# Side-chain swaps in a minibinder against a nuclease domain

An arginine stands out on one strand of the binding site, offering a charged tip and a long nonpolar stem to the helical, 77-residue binder. The target is a Phage-Barnase-EndoU-ColicinE5/D-RelE like nuclease 3 domain-containing protein. All structures, and every gain, loss or tie described here, are computed rather than measured.

Target sequence: MGSGYNGYMHTKGANERFKPKKLMNELRNSGVKYTEKDVVLVTKNYNGKLLWLEKGNELSGLEHIEMRHRNDFDANTNIQDLLMKILASKPLKHFSRKKGKELADIYLYKVNSKLYLVAYGDNGYIVSFYPYGEGGNYV

Starting binder: LSEAFLNSPPFRRFIKHELKQTLAMLRAAEARRARGEGGSEEDDRALLRRAEAELAADEDDEVVESDDPEFRAFLAQ

Structure prediction before any mutation:
């Protein structure tokens, strides 16, 4: 059974846009645990922190975003493109929770008069991404 | 988007919930990677539910904003 998202799942076509060699090398050398074949985006946020998105499954990653939040985006929105643009912008707010050595972060962004949330871990693994609006969108 | 909205109890409750859920999802993802290929979708779902239950039992749910110097010092502990 596939992921259900052909255009954004793997390295078909030139992937210098979503997986530039330099940033993939940084990820490989970072020491974080990740699944190389499942990486669908590697990028840096506003402050230069290395972040990555995996295909994942219904529970986290691109598959989760597609399954849980696809309908919150415009039908023709490329989620990877939008996420890359949003992460490069300065967030309005940053919220954190620490539990022992574990850290979760949520960032709130405003881009083109819309609000977005991105959730990722201290190591840079992007867990979820969705627009935030009246009526609420939840992980 | 006003400061009053960002400080409102409903928004703060929402963020508190989302942070706990994010931690649960991070734990599940780490467990999935440690298990390797061959795990089922049902196994992954069970991992997430266990993480959710463990974090729901925690008594401390304080949310801290990161642009505060005091918050930065707290995170460094």
């Amino acid at each position: 059974m596939g992921s259900g998202y052909n255009g954004y799942m793997h390295t078909k076509g030139a992937n210098e846009r979503f997986k530039p060699k330099k940033l993939m090398n940084e990820l490989r050398n970072s020491g974080v645990k990740y699944t190389e074949k499942d990486v669908v985006l590697v990028t840096k946020n506003y402050n230069g922190k290395l972040l990555w998105l995996e295909k994942g499954n219904e529970l986290s990653g691109l598959e989760h975003i597609e399954m849980r939040h696809r309908n919150d985006f415009d039908a023709n929105t490329n989620i990877q493109d939008l996420l890359m643009k949003i992460l490069a912008s300065k967030p309005l707010k940053h919220f954190s929770r620490k539990k022992g050595k574990e850290l979760a972060d949520i960032y709130l962004y405003k881009v083109n008069s819309k609000l977005y949330l991105v959730a990722y871990g201290d190591n840079g693994y992007i867990v979820s991404f969705y627009p935030y609006g009246e009526g609420g969108n939840y992980v | 988007l006003s400061e009053a909205f960002l400080n409102s109890p409903p928004f703060r409750r929402f963020i508190k919930h989302e942070l706990k859920q994010t931690l649960a999802m991070l734990r599940a993802a780490e467990a999935r990677r440690a298990r390797g290929e061959g795990g089922s979708e049902e196994d992954d779902r069970a991992l997430l539910r266990r993480a959710e239950a463990e974090l729901a039992a925690d008594e401390d749910d304080e949310v801290v904003e990161s642009d505060d110097p005091e918050f930065r010092a707290f995170l460094a502990q």

Each mutant is made from the running best and compared with it, beginning with the starting binder. Headings name swaps in the binder, and target residues are identified as such.

## Ala34 to Leu, Phe71 to Trp

The modelled interaction is essentially unchanged. Leu34 in helix 2 turns a glancing contact with target Lys33 into packing, and Trp71 in helix 4 newly reaches target Leu92 and Lys93. Two salt bridges disappear and one forms elsewhere, possibly offsetting this. Neither swap is kept.

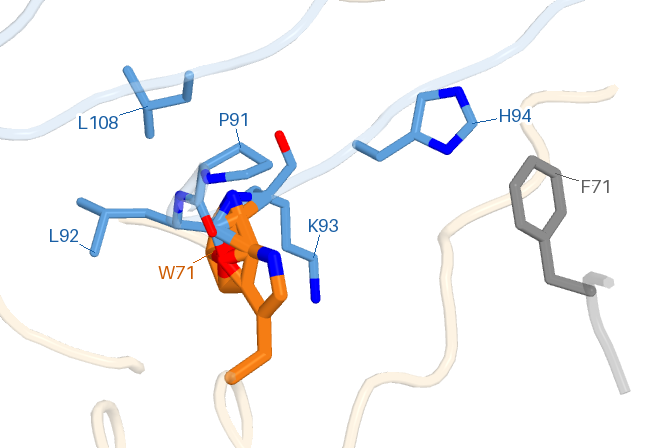
Phe71 to Trp near target Leu92 and Lys93, with the old side chain gray, the new one orange and target residues blue. Throughout, dashed lines are the polar contacts of just the one model drawn; only those that persist from model to model count as bonds in the text.

## Leu26 to Met, Arg72 to Met

This mutant leaves the modelled interaction about level and is set aside. Met26 in helix 2 keeps leucine's packing on target Ala104 and Gly121 but loses Val127, suggesting room for a similarly sized nonpolar chain. Position 72 only grazes the target either way.

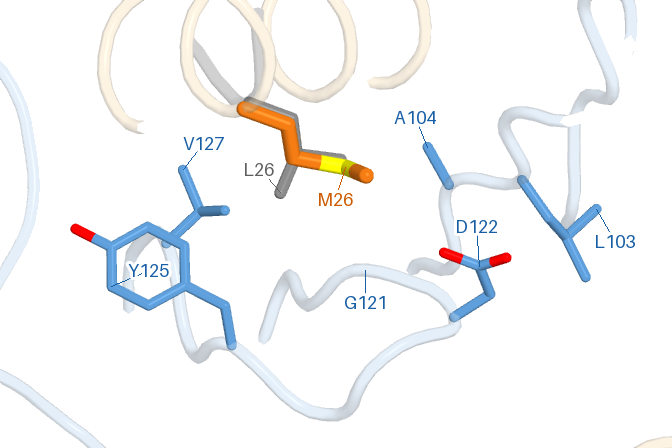
Leu26 to Met near target Ala104, Gly121 and Val127.

## Leu19 to Thr, Glu41 to Asp

The modelled interaction barely moves, so the starting binder stays. Leu19 in helix 2 spans two target strands; threonine covers less but hydrogen-bonds to target Arg97. Asp41 in helix 3 no longer crowds the like charge of target Glu58. These polar changes may compensate for the lost packing.

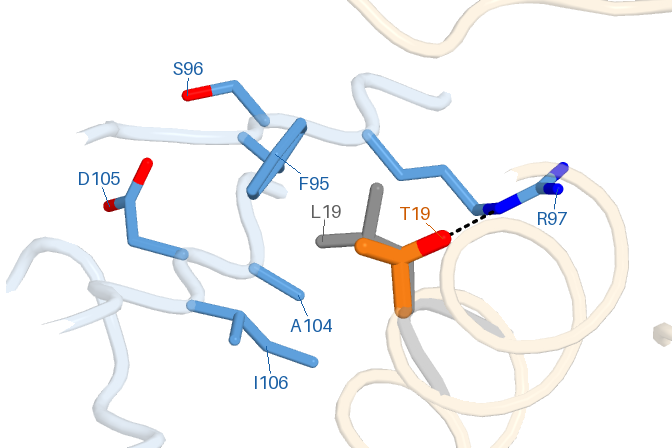
Leu19 to Thr near target Phe95, Arg97 and Ile106.

## Leu23 to Met, Met25 to Gln, Leu55 to Met

The modelled interaction gets stronger, making this mutant the running best. In helix 2, the longer Met23 retains leucine's contacts and adds target Lys98 and Lys99. Gln25 trades some packing for hydrogen bonds to target His64 and the Leu59 backbone. Met55 in helix 3 newly meets target Arg97. Flexible methionines plausibly suit these long basic side chains, though no swap is tested alone.

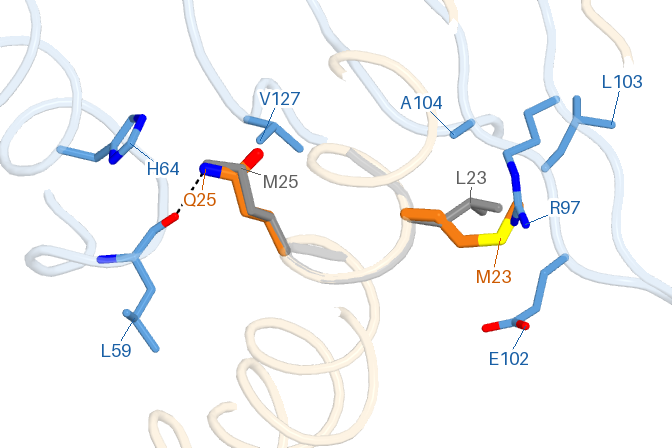
Leu23 to Met and Met25 to Gln near target Leu59, His64, Arg97 and Ala104.

## Arg33 to Thr, Val64 to Tyr

With this pair the modelled interaction gets stronger, and both swaps are carried forward. Arg33 in helix 2 hydrogen-bonds to the backbone of target Lys33 and packs on target Tyr34 and Tyr125; threonine simply packs on Lys33 and Tyr34. Tyr64, in a loop, preserves the backbone hydrogen bond with target Ser96 and adds packing there. Either that packing or removing a positive charge beside a lysine could help.

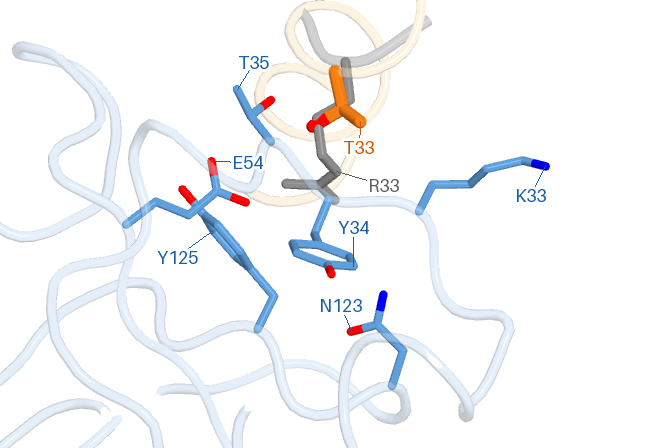
Arg33 to Thr near target Lys33, Tyr34 and Tyr125.

## Phe14 to Ser, Phe74 to Gly

Here the modelled interaction gets weaker, and the mutant is dropped. Phe14 in helix 2 rests on target Leu117, Tyr130 and Tyr132, whereas serine offers only a hydrogen bond to Tyr132, probably leaving this hydrophobic patch uncovered. Phe74 has no stable target contact, but glycine could loosen helix 4.

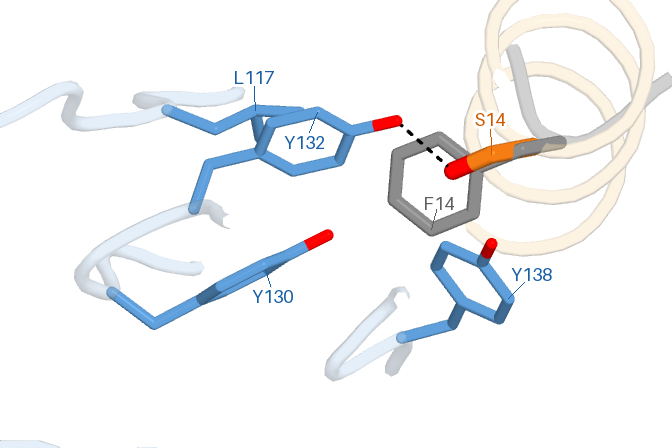
Phe14 to Ser near target Leu117, Tyr130 and Tyr132.

## Phe11 to Leu, Tyr64 to Phe

A weaker modelled interaction rules out this pair. Leu11 in helix 2 still meets target Tyr132 but loses the aromatic contact with target Phe95. Phe64 lacks tyrosine's hydroxyl yet keeps its contacts with target Ser96. Which swap is responsible remains unclear.

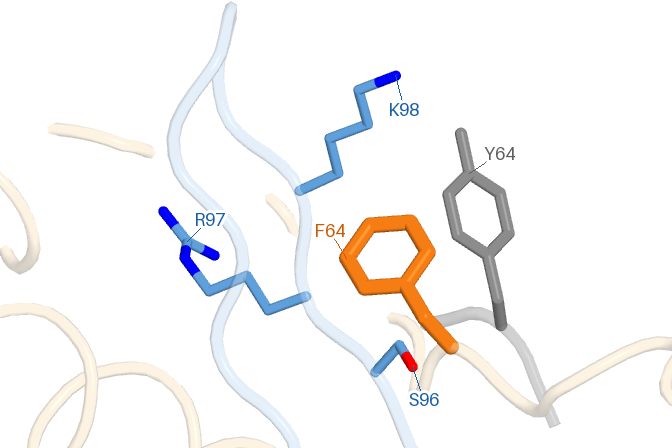
Tyr64 to Phe near target Ser96, Arg97 and Lys98.

## Phe11 to Met, Met23 to Val, Ala28 to Leu

The modelled interaction holds roughly steady, and the running best stands. Within helix 2, Met11 also loses target Phe95, so that loss need not be decisive. The short Val23 gives up most of methionine's packing, while Leu28 settles against target Leu59, which alanine only brushes, perhaps balancing the losses.

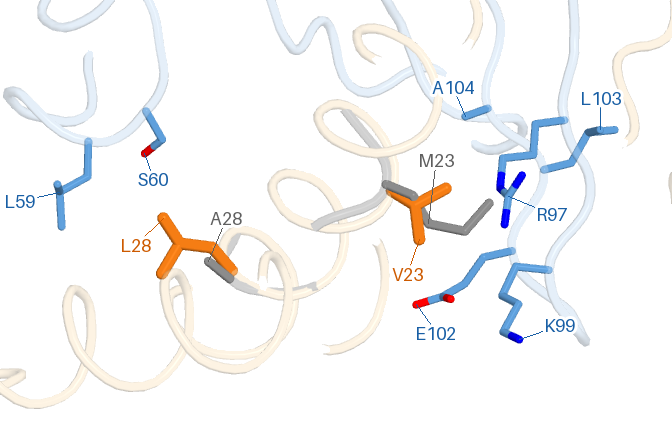
Met23 to Val and Ala28 to Leu near target Leu59, Arg97 and Ala104.

## Leu26 to Ala, Leu48 to Ile, Ser66 to Asp

The modelled interaction gets much weaker, and all three swaps are discarded. Ala26 meets only target Leu103, abandoning Ala104, Gly121 and Val127, and binder Leu19 and Thr22 lose packing too. Ile48 in helix 3 retains target Leu59. Loop residue Asp66 keeps its backbone bond with target His94 but no longer packs there. A gap at position 26 is a plausible cause.

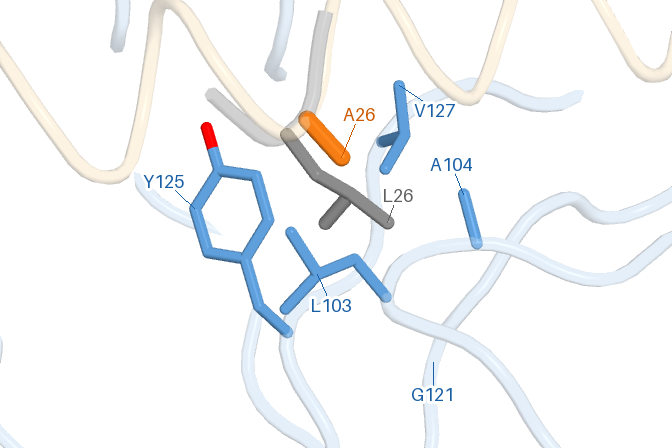
Leu26 to Ala near target Leu103, Ala104, Gly121 and Val127.

## Glu18 to Gln, Tyr64 to Phe, Phe74 to Leu

This combination weakens the modelled interaction and is not kept. Gln18 in helix 2 still hydrogen-bonds to target Tyr130, though without glutamate's charge, and Leu74 merely skims target Tyr132. Phe64 now loses its hold on target Ser96, and binder Asp60 and Val63 also lose contacts, suggesting a displaced loop.

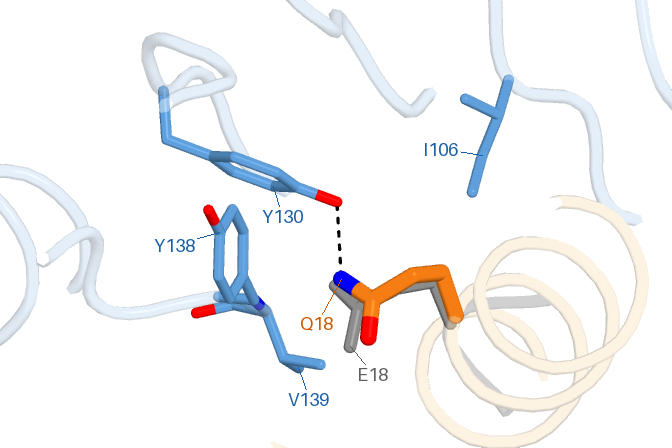
Glu18 to Gln near target Ile106, Tyr130 and Val139.

## Phe5 to Leu, Glu18 to Phe, Arg32 to Lys

The modelled interaction gets weaker, leaving the running best in place. Phe18 packs broadly, including on target Ile106 and Leu117, but cannot hydrogen-bond to target Tyr130. Leu5 in helix 1 loses target Tyr132. Lys32 in helix 2 forfeits arginine's salt bridge with target Glu54 and hydrogen bond to target Tyr125. The extra packing apparently cannot cover these losses.

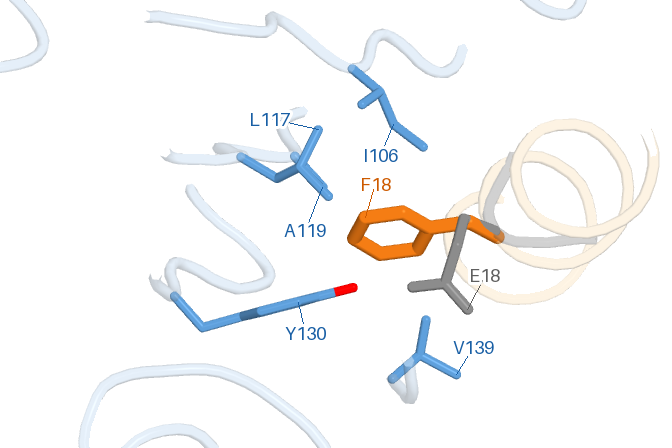
Glu18 to Phe near target Ile106, Leu117, Ala119 and Tyr130.

## Met55 to Arg, Ser66 to Arg

A much weaker modelled interaction eliminates this mutant. Met55 only brushes target Arg97, and Ser66 pairs with the backbone of target His94; neither arginine finds a lasting contact. Neighboring loop contacts vanish too, possibly because this basic stretch of the target repels the added charges.

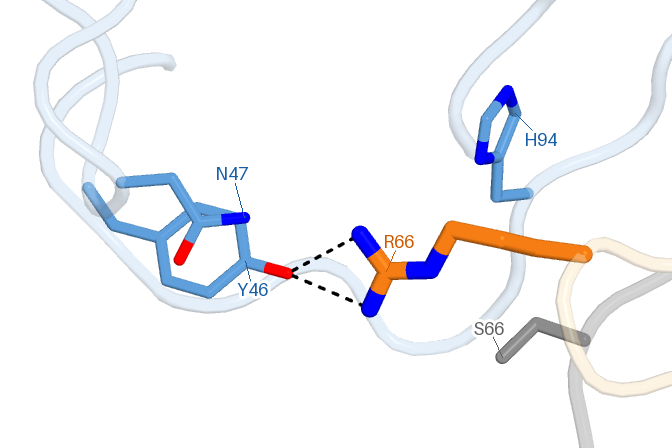
Ser66 to Arg near target Tyr46, Asn47 and His94.

## Leu48 to Phe, Ala76 to Arg

The modelled interaction gets stronger, and this mutant becomes the running best. Phe48 offers a larger surface to leucine's partner, target Leu59. Arg76 in helix 4 reaches where alanine cannot, forming a salt bridge with target Asp122 despite the nearby positive target Lys49. This may anchor the helix, although the credit cannot be divided between the swaps.

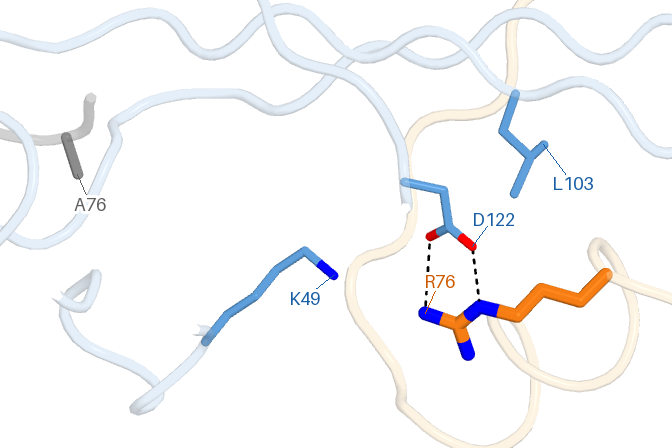
Ala76 to Arg near target Lys49, Leu103 and Asp122.

## Phe14 to Tyr, Asp60 to Tyr

With two added tyrosines the modelled interaction gets weaker, and neither is retained. Tyr14 replaces packing on target Tyr130 with a hydrogen bond and loses target Tyr138. Loop residue Tyr60 keeps its backbone bond and adds packing along target Arg97 to Lys99, but removes a negative charge beside them. Either trade could be costly.

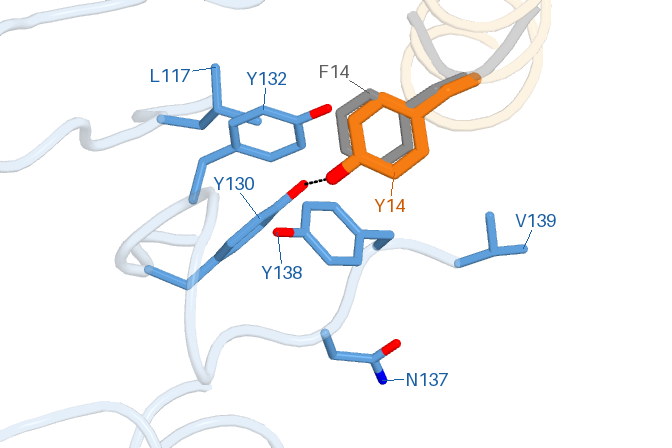
Phe14 to Tyr near target Leu117, Tyr130, Tyr132 and Tyr138.

## Leu26 to Tyr, Phe48 to Met

The running best remains, as the modelled interaction gets weaker. Tyr26 extends leucine's packing and hydrogen-bonds to target Asn123, while Met48 stays on target Leu59. However, binder Leu19, Thr22 and Met23 each lose a contact, suggesting that the bulky ring shifts helix 2.

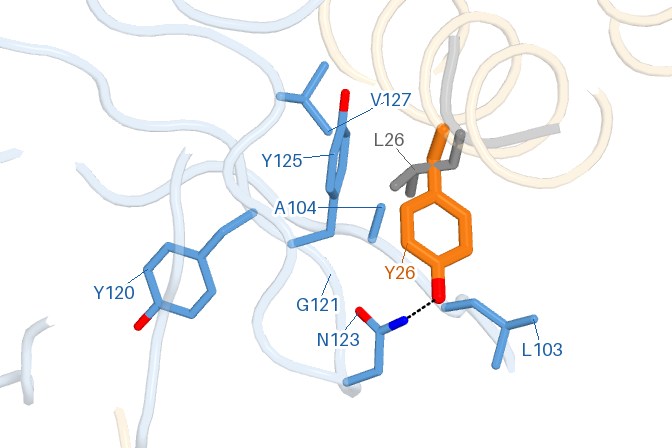
Leu26 to Tyr near target Ala104, Asn123, Tyr125 and Val127.

## Arg12 to Glu, Glu18 to Pro

These swaps make the modelled interaction much weaker and are discarded. Position 12 loses only a faint contact with target Phe95. Pro18 keeps target Val139 but loses the hydrogen bond to target Tyr130. Proline probably distorts helix 2, consistent with the packing lost by binder Phe11 and Phe14.

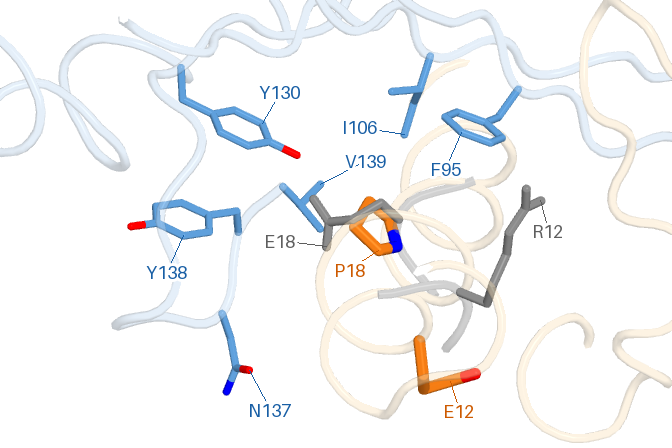
Glu18 to Pro and Arg12 to Glu near target Phe95, Tyr130 and Val139.

## His17 to Met, Lys20 to Glu

The modelled interaction gets weaker, so this helix 2 pair is dropped. Glu20 turns a like-charge pairing with target Arg97 into a salt bridge, and Met17 loses only a slight touch on target Tyr138. These local changes do not explain the decline, though binder Asp60 and Asp67 lose hydrogen bonds elsewhere.

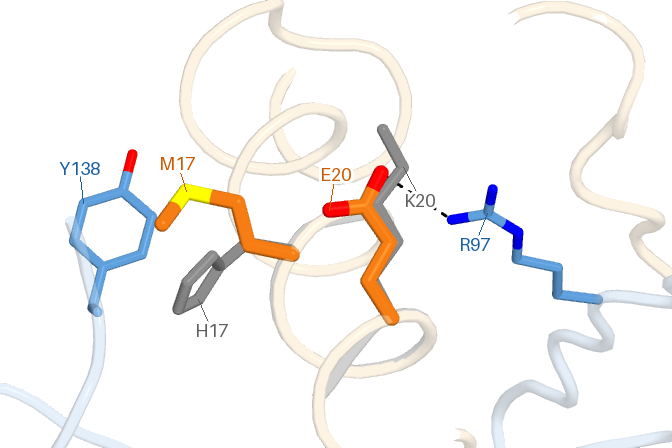
Lys20 to Glu and His17 to Met near target Arg97 and Tyr138.

## The resulting design

The overall best carries Met23, Gln25, Thr33, Phe48, Met55, Tyr64 and Arg76. Its modelled interaction is much stronger than the starting binder's, and its interface is predicted with confidence.

Final binder: LSEAFLNSPPFRRFIKHELKQTMAQLRAAEARTARGEGGSEEDDRALFRRAEAEMAADEDDEVYESDDPEFRAFLRQ

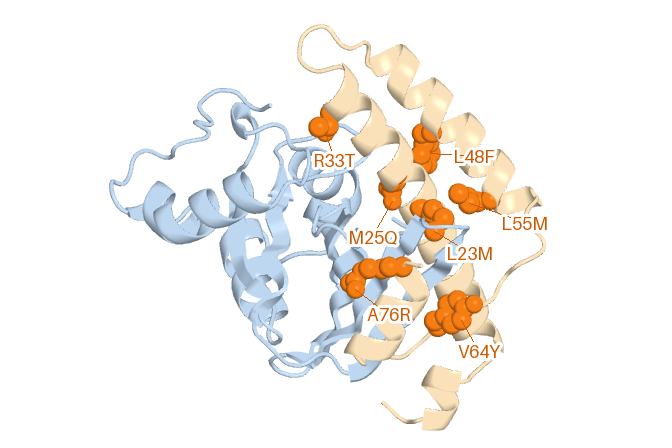
The final complex, with the target pale blue, the binder pale orange and side chains that differ from the start as orange spheres.

## What this target wants

The predictions favor an unbroken helix 2 carrying the interface, with phenylalanine at binder position 14 on the target's Leu117, Tyr130 and Tyr132 patch, and a medium-sized nonpolar chain at 26 over target Ala104 and Gly121. Binder Leu19 and Met23 pack along the strands, though smaller residues there are tolerated in combination with other swaps.

Favored polar contacts join binder Glu18 to target Tyr130, binder Gln25 to the target Leu59 backbone, binder Arg32 to target Glu54, and binder Arg76 to target Asp122. The models also favor binder Phe48 on target Leu59, and an acidic loop bearing Tyr64 along the basic strand around target Arg97.

Because the swaps come in groups, the cautions are inferences. The predictions argue against proline within helix 2, serine or tyrosine at 14, alanine or tyrosine at 26, phenylalanine at 64, and added arginines facing the basic strand. A new contact is not enough when neighboring ones are lost.